Designing a minibinder for an invasion associated locus B family protein

The target is an invasion associated locus B family protein from Paracoccaceae, possibly a single domain of it.

Target sequence: MRSALFAICLFAALPAIAQDRAGNNTPGDWVVTHQKHFGLWDSVCDERAEADAMTRRCYIRYVDVFSPRPDFAAHFLFVTPEADGVRIEYGSEPGTRFARGGNRIESDGAVVWSTDRAACLTGGSCVFAGVEAADLYARLKQGGAWRFDFADRHGHIRSLDWNLAPFAEAAADFEAEAAARGLR

Starting binder: MKEYLSDEEVEKDLKELEEKLKKDPNVKKVEIKKEGEEYVVYIYINPYAPPSEMNKIFGTIFKIVPDPSGFFMEKEGNDLIFVLKYRKKRR

Here is the predicted structure of the unmutated complex.
Amino acid sequence: MRSALFAICLFAALPAIAQDRAGNNTPGDWVVTHQKHFGLWDSVCDERAEADAMTRRCYIRYVDVFSPRPDFAAHFLFVTPEADGVRIEYGSEPGTRFARGGNRIESDGAVVWSTDRAACLTGGSCVFAGVEAADLYARLKQGGAWRFDFADRHGHIRSLDWNLAPFAEAAADFEAEAAARGLR
Amino acid sequence: MKEYLSDEEVEKDLKELEEKLKKDPNVKKVEIKKEGEEYVVYIYINPYAPPSEMNKIFGTIFKIVPDPSGFFMEKEGNDLIFVLKYRKKRR
Repeated sequence: MRSALFAICLFAALPAIAQDRAGNNTPGDWVVTHQKHFGLWDSVCDERAEADAMTRRCYIRYVDVFSPRPDFAAHFLFVTPEADGVRIEYGSEPGTRFARGGNRIESDGAVVWSTDRAACLTGGSCVFAGVEAADLYARLKQGGAWRFDFADRHGHIRSLDWNLAPFAEAAADFEAEAAARGLR
Repeated sequence: MKEYLSDEEVEKDLKELEEKLKKDPNVKKVEIKKEGEEYVVYIYINPYAPPSEMNKIFGTIFKIVPDPSGFFMEKEGNDLIFVLKYRKKRR
């Protein structure tokens, strides 16, 4: 009969908050199982127990909230695994407007990749999948600089460069850790 | 010559911001502190926050505080923390 009191304590140790399916709240949040930094590029894996299964994720993340103050711009990159390669999401803060040719990768003084897609030329998010993601991912691995020439949300002309030299190492780490988890 | 908004006026804007940010599933916590003559807002972001989700958060921020006196990012462990500084001049 005293075992029932210990069972009650065990039930009290199962907080209702742990079952928050959003996964972004404290208790029941995602548990990071791998994290490496390659300059400003992060290779991260995390996991969460969901309904008798472990959900696992791996991703490459770059988040650049550009200074100086009070002028700023925010640009983001997010790479996730897919069965046949990767998905790449690029984004910039609302109100961002790119100059013509202002969203490009340069290597050895030449433009080697660029985008004219409307979703990539205005503040918001653009997605690369399939062949387009494979091409961009291969390009990122070759290094160089991803260059951004844009008007910020205040109308000021800005330039931002992302150093791609560390990306190949981040990509190798991400691929190994995703494969280890069956995420490819 | 120009005066700043009162603490009450700024706190009204920041209260609205906090309420809206707490509705975003990628916002773990919002802390508001007064540091000297500025308010500082710490916005704790879920580590897994792709650009589409980040843009919702920035859209919310800039709709309420379009002209912050400072805005930058910190990392604490696995968390991304956006640090927003606000002191608004009266126009």

However plausible they seem, all structures and binding effects here are computed, not measured.

Design 1. Does binding get worse or better with Y48F and M54E in the starting binder? Prediction: much worse, most likely. Binder Tyr48 rests against target Arg57, Tyr59 and Phe78, and binder Met54 against target Phe76. The variant finds no reliable placement. Putting a charge against an aromatic ring may be costly, though the lost hydroxyl could also matter.

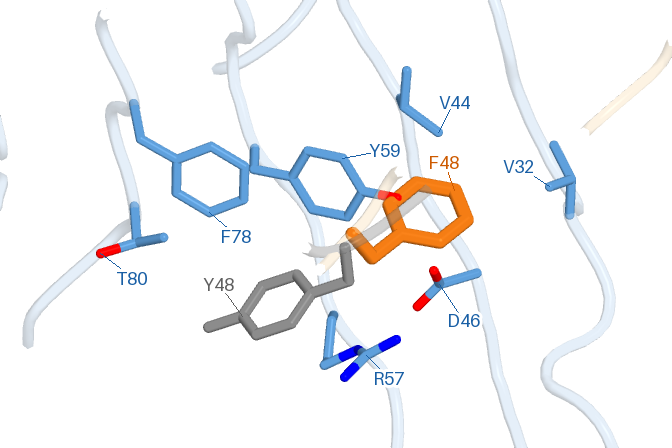
Y48F overlaid on the earlier pose near target Arg57, Tyr59 and Phe78, with the old side chain gray, the new orange and target residues blue. Here and below, any dashes link polar atoms that lie close in one sampled model; only those that persist from model to model count as bonds in the text.

Design 2. Is the S52N, F62I variant worth synthesizing for tighter binding? Prediction: no, it probably binds far worse. On the binder's second helix, Ser52 only grazes the target, while Phe62 lies against target Phe72 and Arg153. No dependable pose emerges, perhaps because branched isoleucine cannot replace a flat ring.

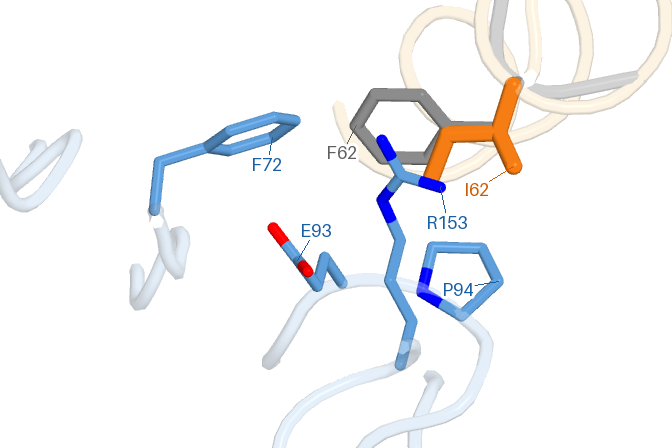
F62I overlaid on the earlier pose near target Phe72 and Arg153.

Design 3. Do K28Q and F62Y raise binding? Prediction: they do. Binder residue 28 brushes target Asn24 both before and after. Binder Tyr62 keeps the ring contacts with target Phe72 and Arg153 and adds a hydrogen bond to target Glu93, a plausible source of the gain. This becomes the running best.

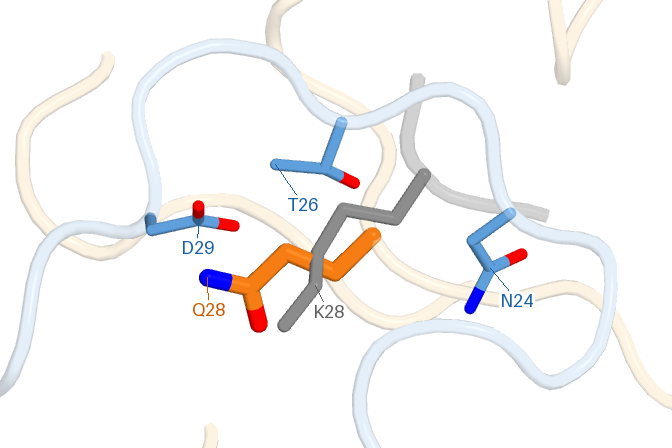
K28Q near target Asn24, Thr26 and Asp29.

Design 4. Do Y48N and F71Q improve affinity over the running best? Prediction: no, affinity drops sharply. Binder Tyr48 covers target Arg57, Tyr59 and Phe78, and binder Phe71 touches target Val65. With both rings replaced by smaller polar amides, the pose is uncertain, possibly for want of hydrophobic surface.

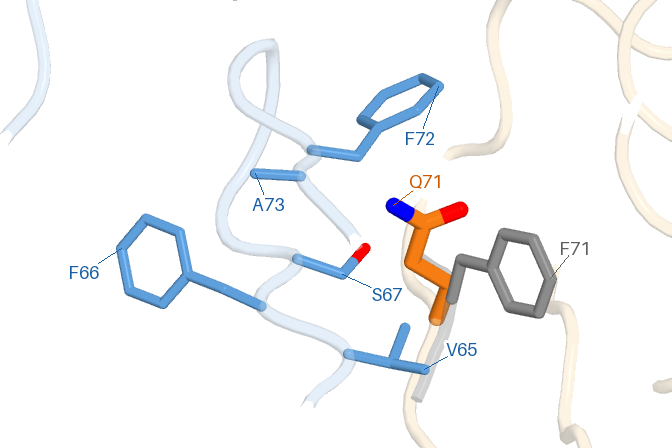
F71Q overlaid on the earlier pose near target Val65 and Phe72.

Design 5. Is binding worse or better with V27L and V30D? Prediction: far worse, most likely. Binder Val27 merely skims target Asn24 and Asn25, and binder Val30 has no lasting target contact, yet no credible complex results. The contacts do not explain this; aspartate might destabilize the binder's first strand.

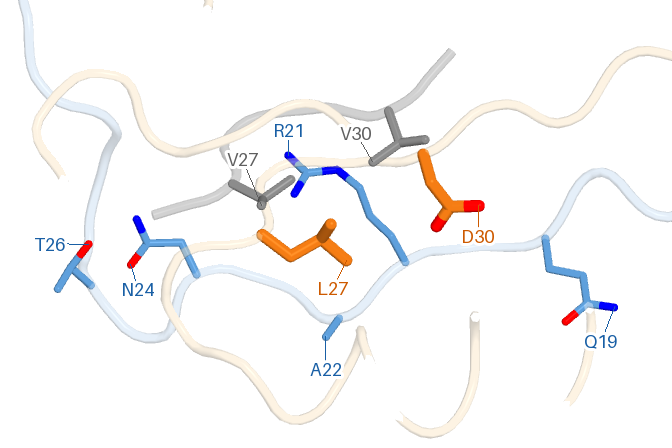
V27L and V30D near target Arg21, Asn24 and Thr26.

Design 6. Is the Y48R, P68R variant worth making? Prediction: no, it probably binds much more weakly. Two binder loops lose residues that rest on the target: Tyr48, and Pro68 beside target Phe72. The binder cannot be placed with confidence. Arginine at 48 might be repelled by target Arg57, but either substitution could be responsible.

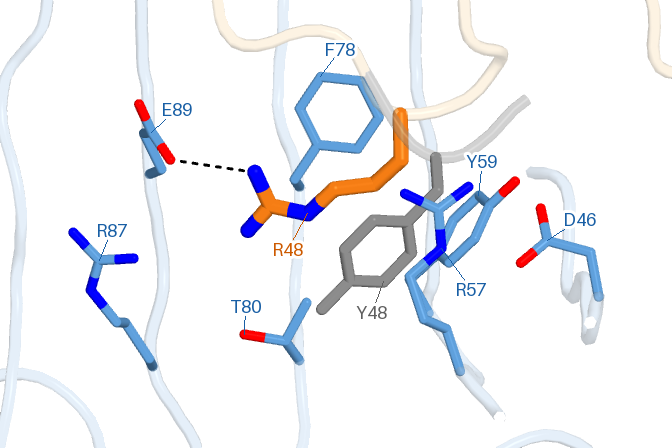
Y48R near target Arg57, Tyr59 and Phe78.

Design 7. Do F71L and K75R strengthen binding? Prediction: they do. On the binder's third strand, Arg75 keeps lysine's salt bridge to target Asp42, while also packing against target His37 and hydrogen bonding to the target Gly39 backbone. Its broad guanidinium group seems suited to several partners. Binder Leu71 trades target Val65 for Phe72 and makes a backbone hydrogen bond to target Ser67. Both substitutions join the running best, with the credit undivided.

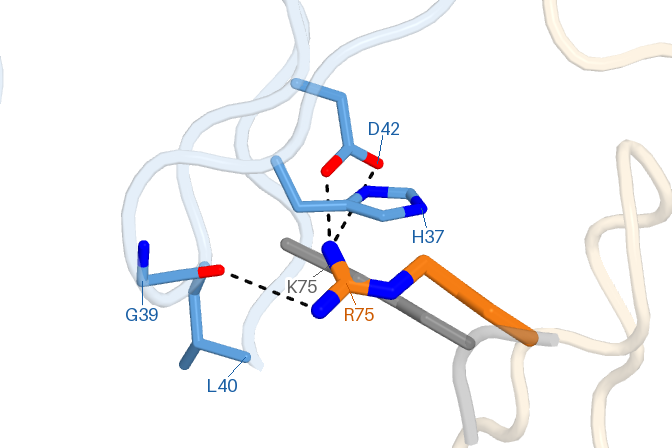
K75R near target His37, Gly39 and Asp42.

Design 8. Does affinity improve with P47L and N55P? Prediction: no, it falls steeply. The backbone of binder Pro47 hydrogen bonds to target Arg61, and binder Asn55 bonds to the target Ser92 backbone. The variant has no trustworthy pose. Proline at 55 cannot donate that bond and may bend the helix, while leucine at 47 may loosen the loop.

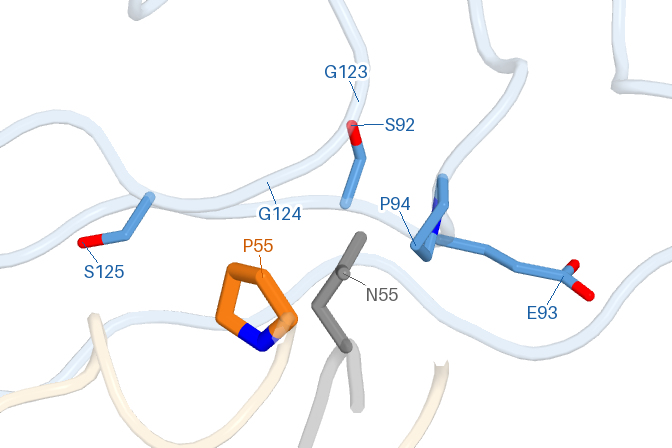
N55P near target Ser92, Pro94 and Gly124.

Design 9. Which way does binding move with M54K and Y62F? Prediction: far downward, most likely. The binder gives up Met54 against target Phe76 and the hydroxyl that reaches target Glu93, and no convincing pose remains. Since the starting binder docks with Phe62, suspicion falls more on the charge at 54.

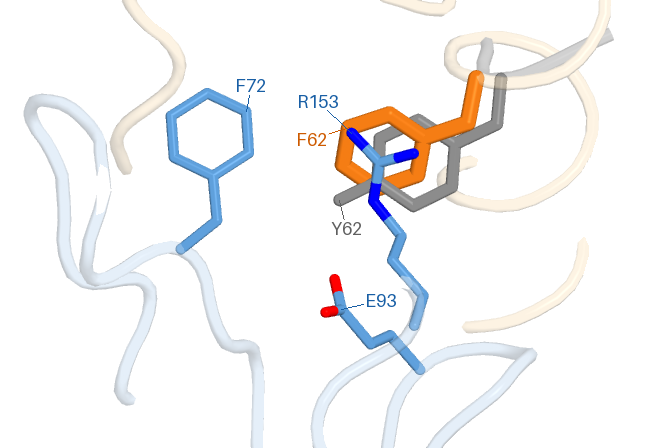
Y62F overlaid on the earlier pose near target Glu93 and Arg153.

Design 10. Would the Q28M, F58L variant repay synthesis? Prediction: no, it probably binds far worse. Binder residue 28 touches target Pro27 either way. Binder Phe58 spans target Val65, Ala74, Phe76 and Glu93, whereas leucine reaches only the last two, and binder Phe82 loses target Val63. Leucine appears too small for this mostly hydrophobic patch.

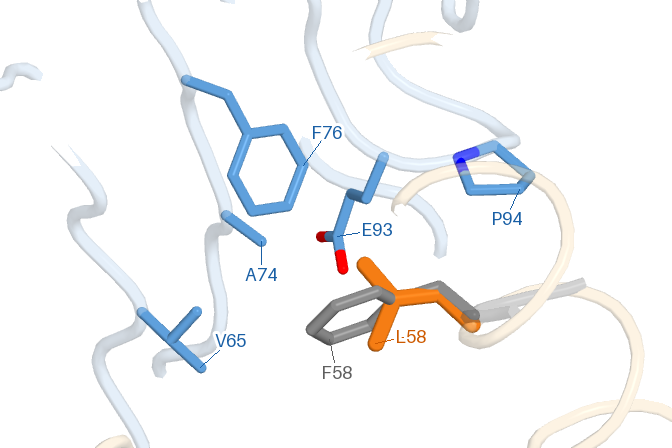
F58L near target Val65, Ala74, Phe76 and Glu93.

Design 11. Do G59V and L80F raise binding? Prediction: they don't; they lower it greatly. Binder Val59 and Phe80 turn glancing contacts into packing against target Pro94 and Val63, respectively. But the binder shifts, gaining some contacts while its Gln28, Pro51 and Tyr62 lose packing against target Pro27, Leu77 and Glu93. The added bulk may push it out of register.

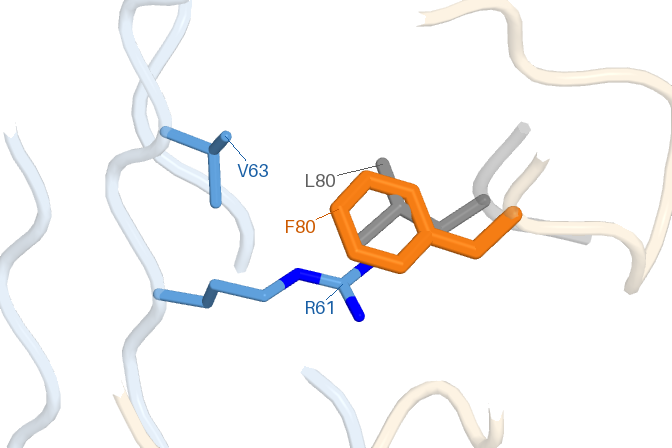
L80F near target Arg61 and Val63.

Design 12. Do N55D and L71I improve affinity? Prediction: no, affinity drops a long way. Despite the similar sizes, no pose is dependable. Unlike binder Asn55, aspartate has no side-chain donor for the target Ser92 backbone, and it brings negative charge near target Glu93. Isoleucine's earlier branch may also fit poorly where binder Leu71 meets target Phe72.

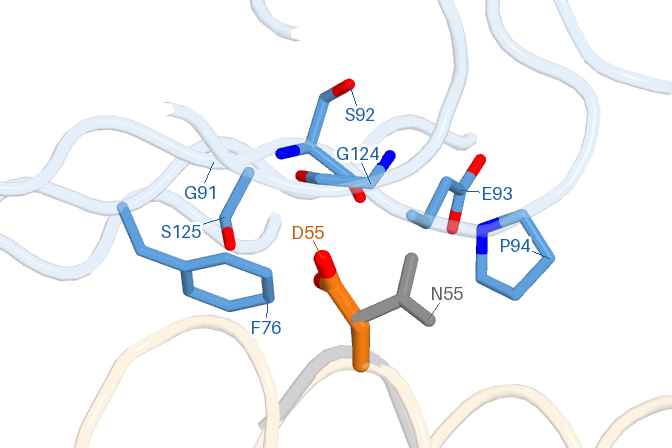
N55D overlaid on the earlier pose near target Ser92 and Glu93.

Design 13. Does binding get worse or better with F58R and D79K? Prediction: much worse, most likely. Charge replaces the binder's Phe58 ring over target Val65, Ala74 and Phe76, and binder residue 79, beside target Asn25, turns positive. The binding position is unresolved. As with leucine at 58, losing the ring is a plausible cause.

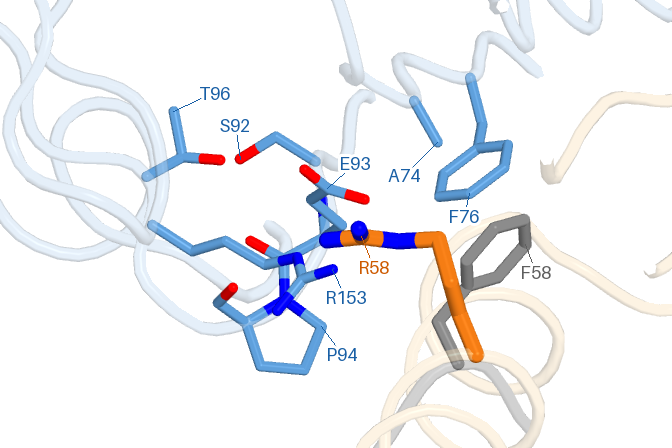
F58R overlaid on the earlier pose near target Ala74, Phe76 and Glu93.

Design 14. Is the Q28H, L71Y variant worth synthesizing? Prediction: no, it probably binds far more weakly. Binder Gln28 touches target Pro27, and binder Leu71 meets target Ser67 and Phe72; the variant yields no reliable complex. The contacts leave the cause unclear, and ring size alone is an unlikely reason, since earlier designs accommodate Phe71.

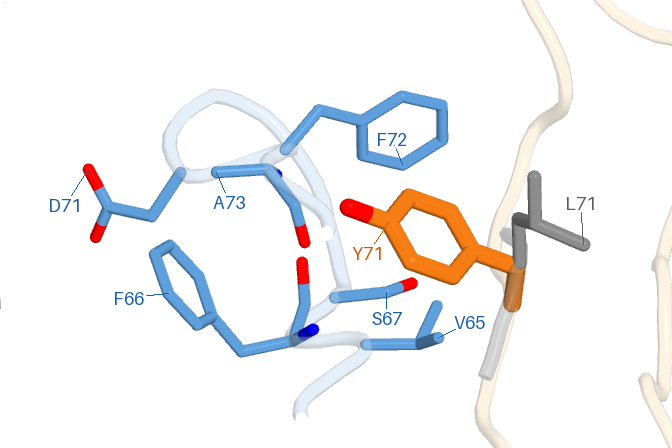
L71Y overlaid on the earlier pose near target Ser67 and Phe72.

Design 15. Do Q28A and P50R raise binding? Prediction: they do. Binder Ala28 still touches target Pro27. Binder Arg50 keeps proline's contact with target Phe78 and adds a salt bridge to target Glu89, while binder Asn55 gains a bond to the target Gly123 backbone. These gains may outweigh the nearby positive charge of target Arg87 and the loss of binder Ser52's bonds to Glu89 and binder Pro68's contact with target Phe72. Both substitutions enter the running best.

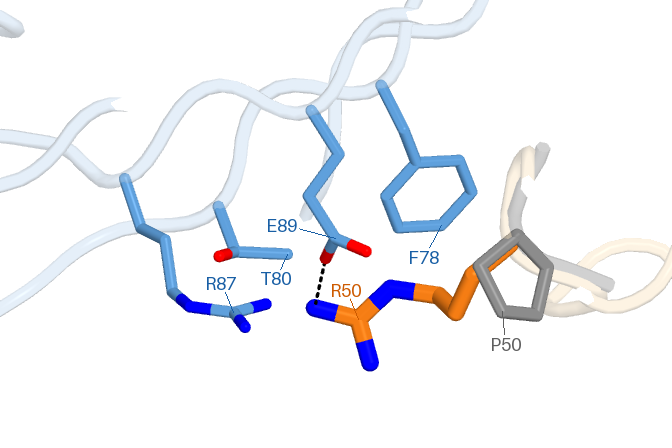
P50R near target Phe78, Arg87 and Glu89.

Design 16. Do Y44K and E76Y improve affinity? Prediction: no, affinity is about steady. Neither binder strand position holds a lasting target contact, before or after. The pose moves, and binder Pro47 and Phe82 lose packing against target Thr26 and Val63, with no clear net effect. The running best stays.

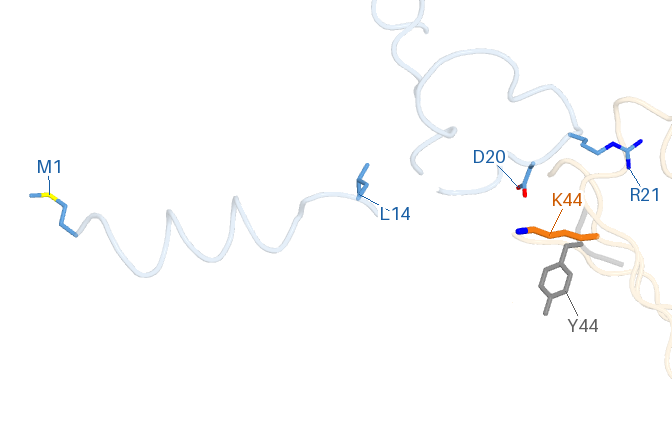
Y44K with target Met1, Leu14, Asp20 and Arg21.

The overall best is design 15, carrying K28A, P50R, F62Y, F71L and K75R. It has a confidently modelled interface and is predicted to bind far better than the starting binder.

Final sequence: MKEYLSDEEVEKDLKELEEKLKKDPNVAKVEIKKEGEEYVVYIYINPYARPSEMNKIFGTIYKIVPDPSGLFMEREGNDLIFVLKYRKKRR

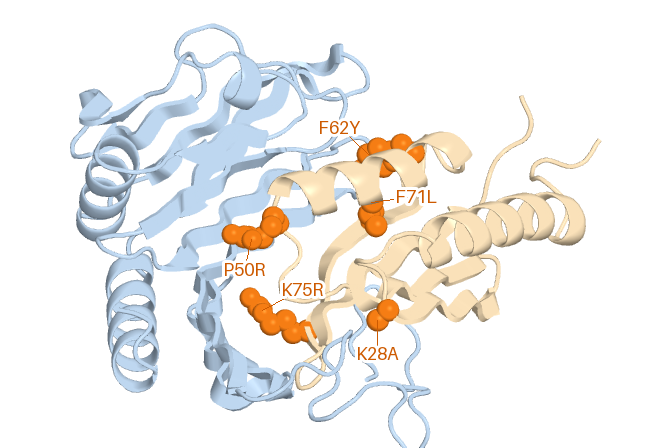
The final complex, target pale blue and binder pale orange, with side chains that differ from the start as orange spheres.

What does this target want? The predictions favor a largely hydrophobic center: binder Tyr48 over target Arg57, Tyr59 and Phe78; Pro51 and Met54 against target Phe76; Phe58 across target Val65, Ala74 and Phe76; and Met73 and Phe82 on target Val63. Around it they favor matched polar groups on the binder: Arg50 for target Glu89, Asn55 for the target backbone at Ser92 and Gly123, Tyr62 for target Glu93, and Arg75 for target His37, Gly39 and Asp42. Binder Pro47 and Pro66 add backbone bonds to target Arg61 and Arg153.

The predictions disfavor charge at binder positions 54 and 58, replacing Tyr48, Asn55 or Phe58, and enlarging 59 and 80 together. Because every substitution comes paired with another, each single-position preference remains an inference.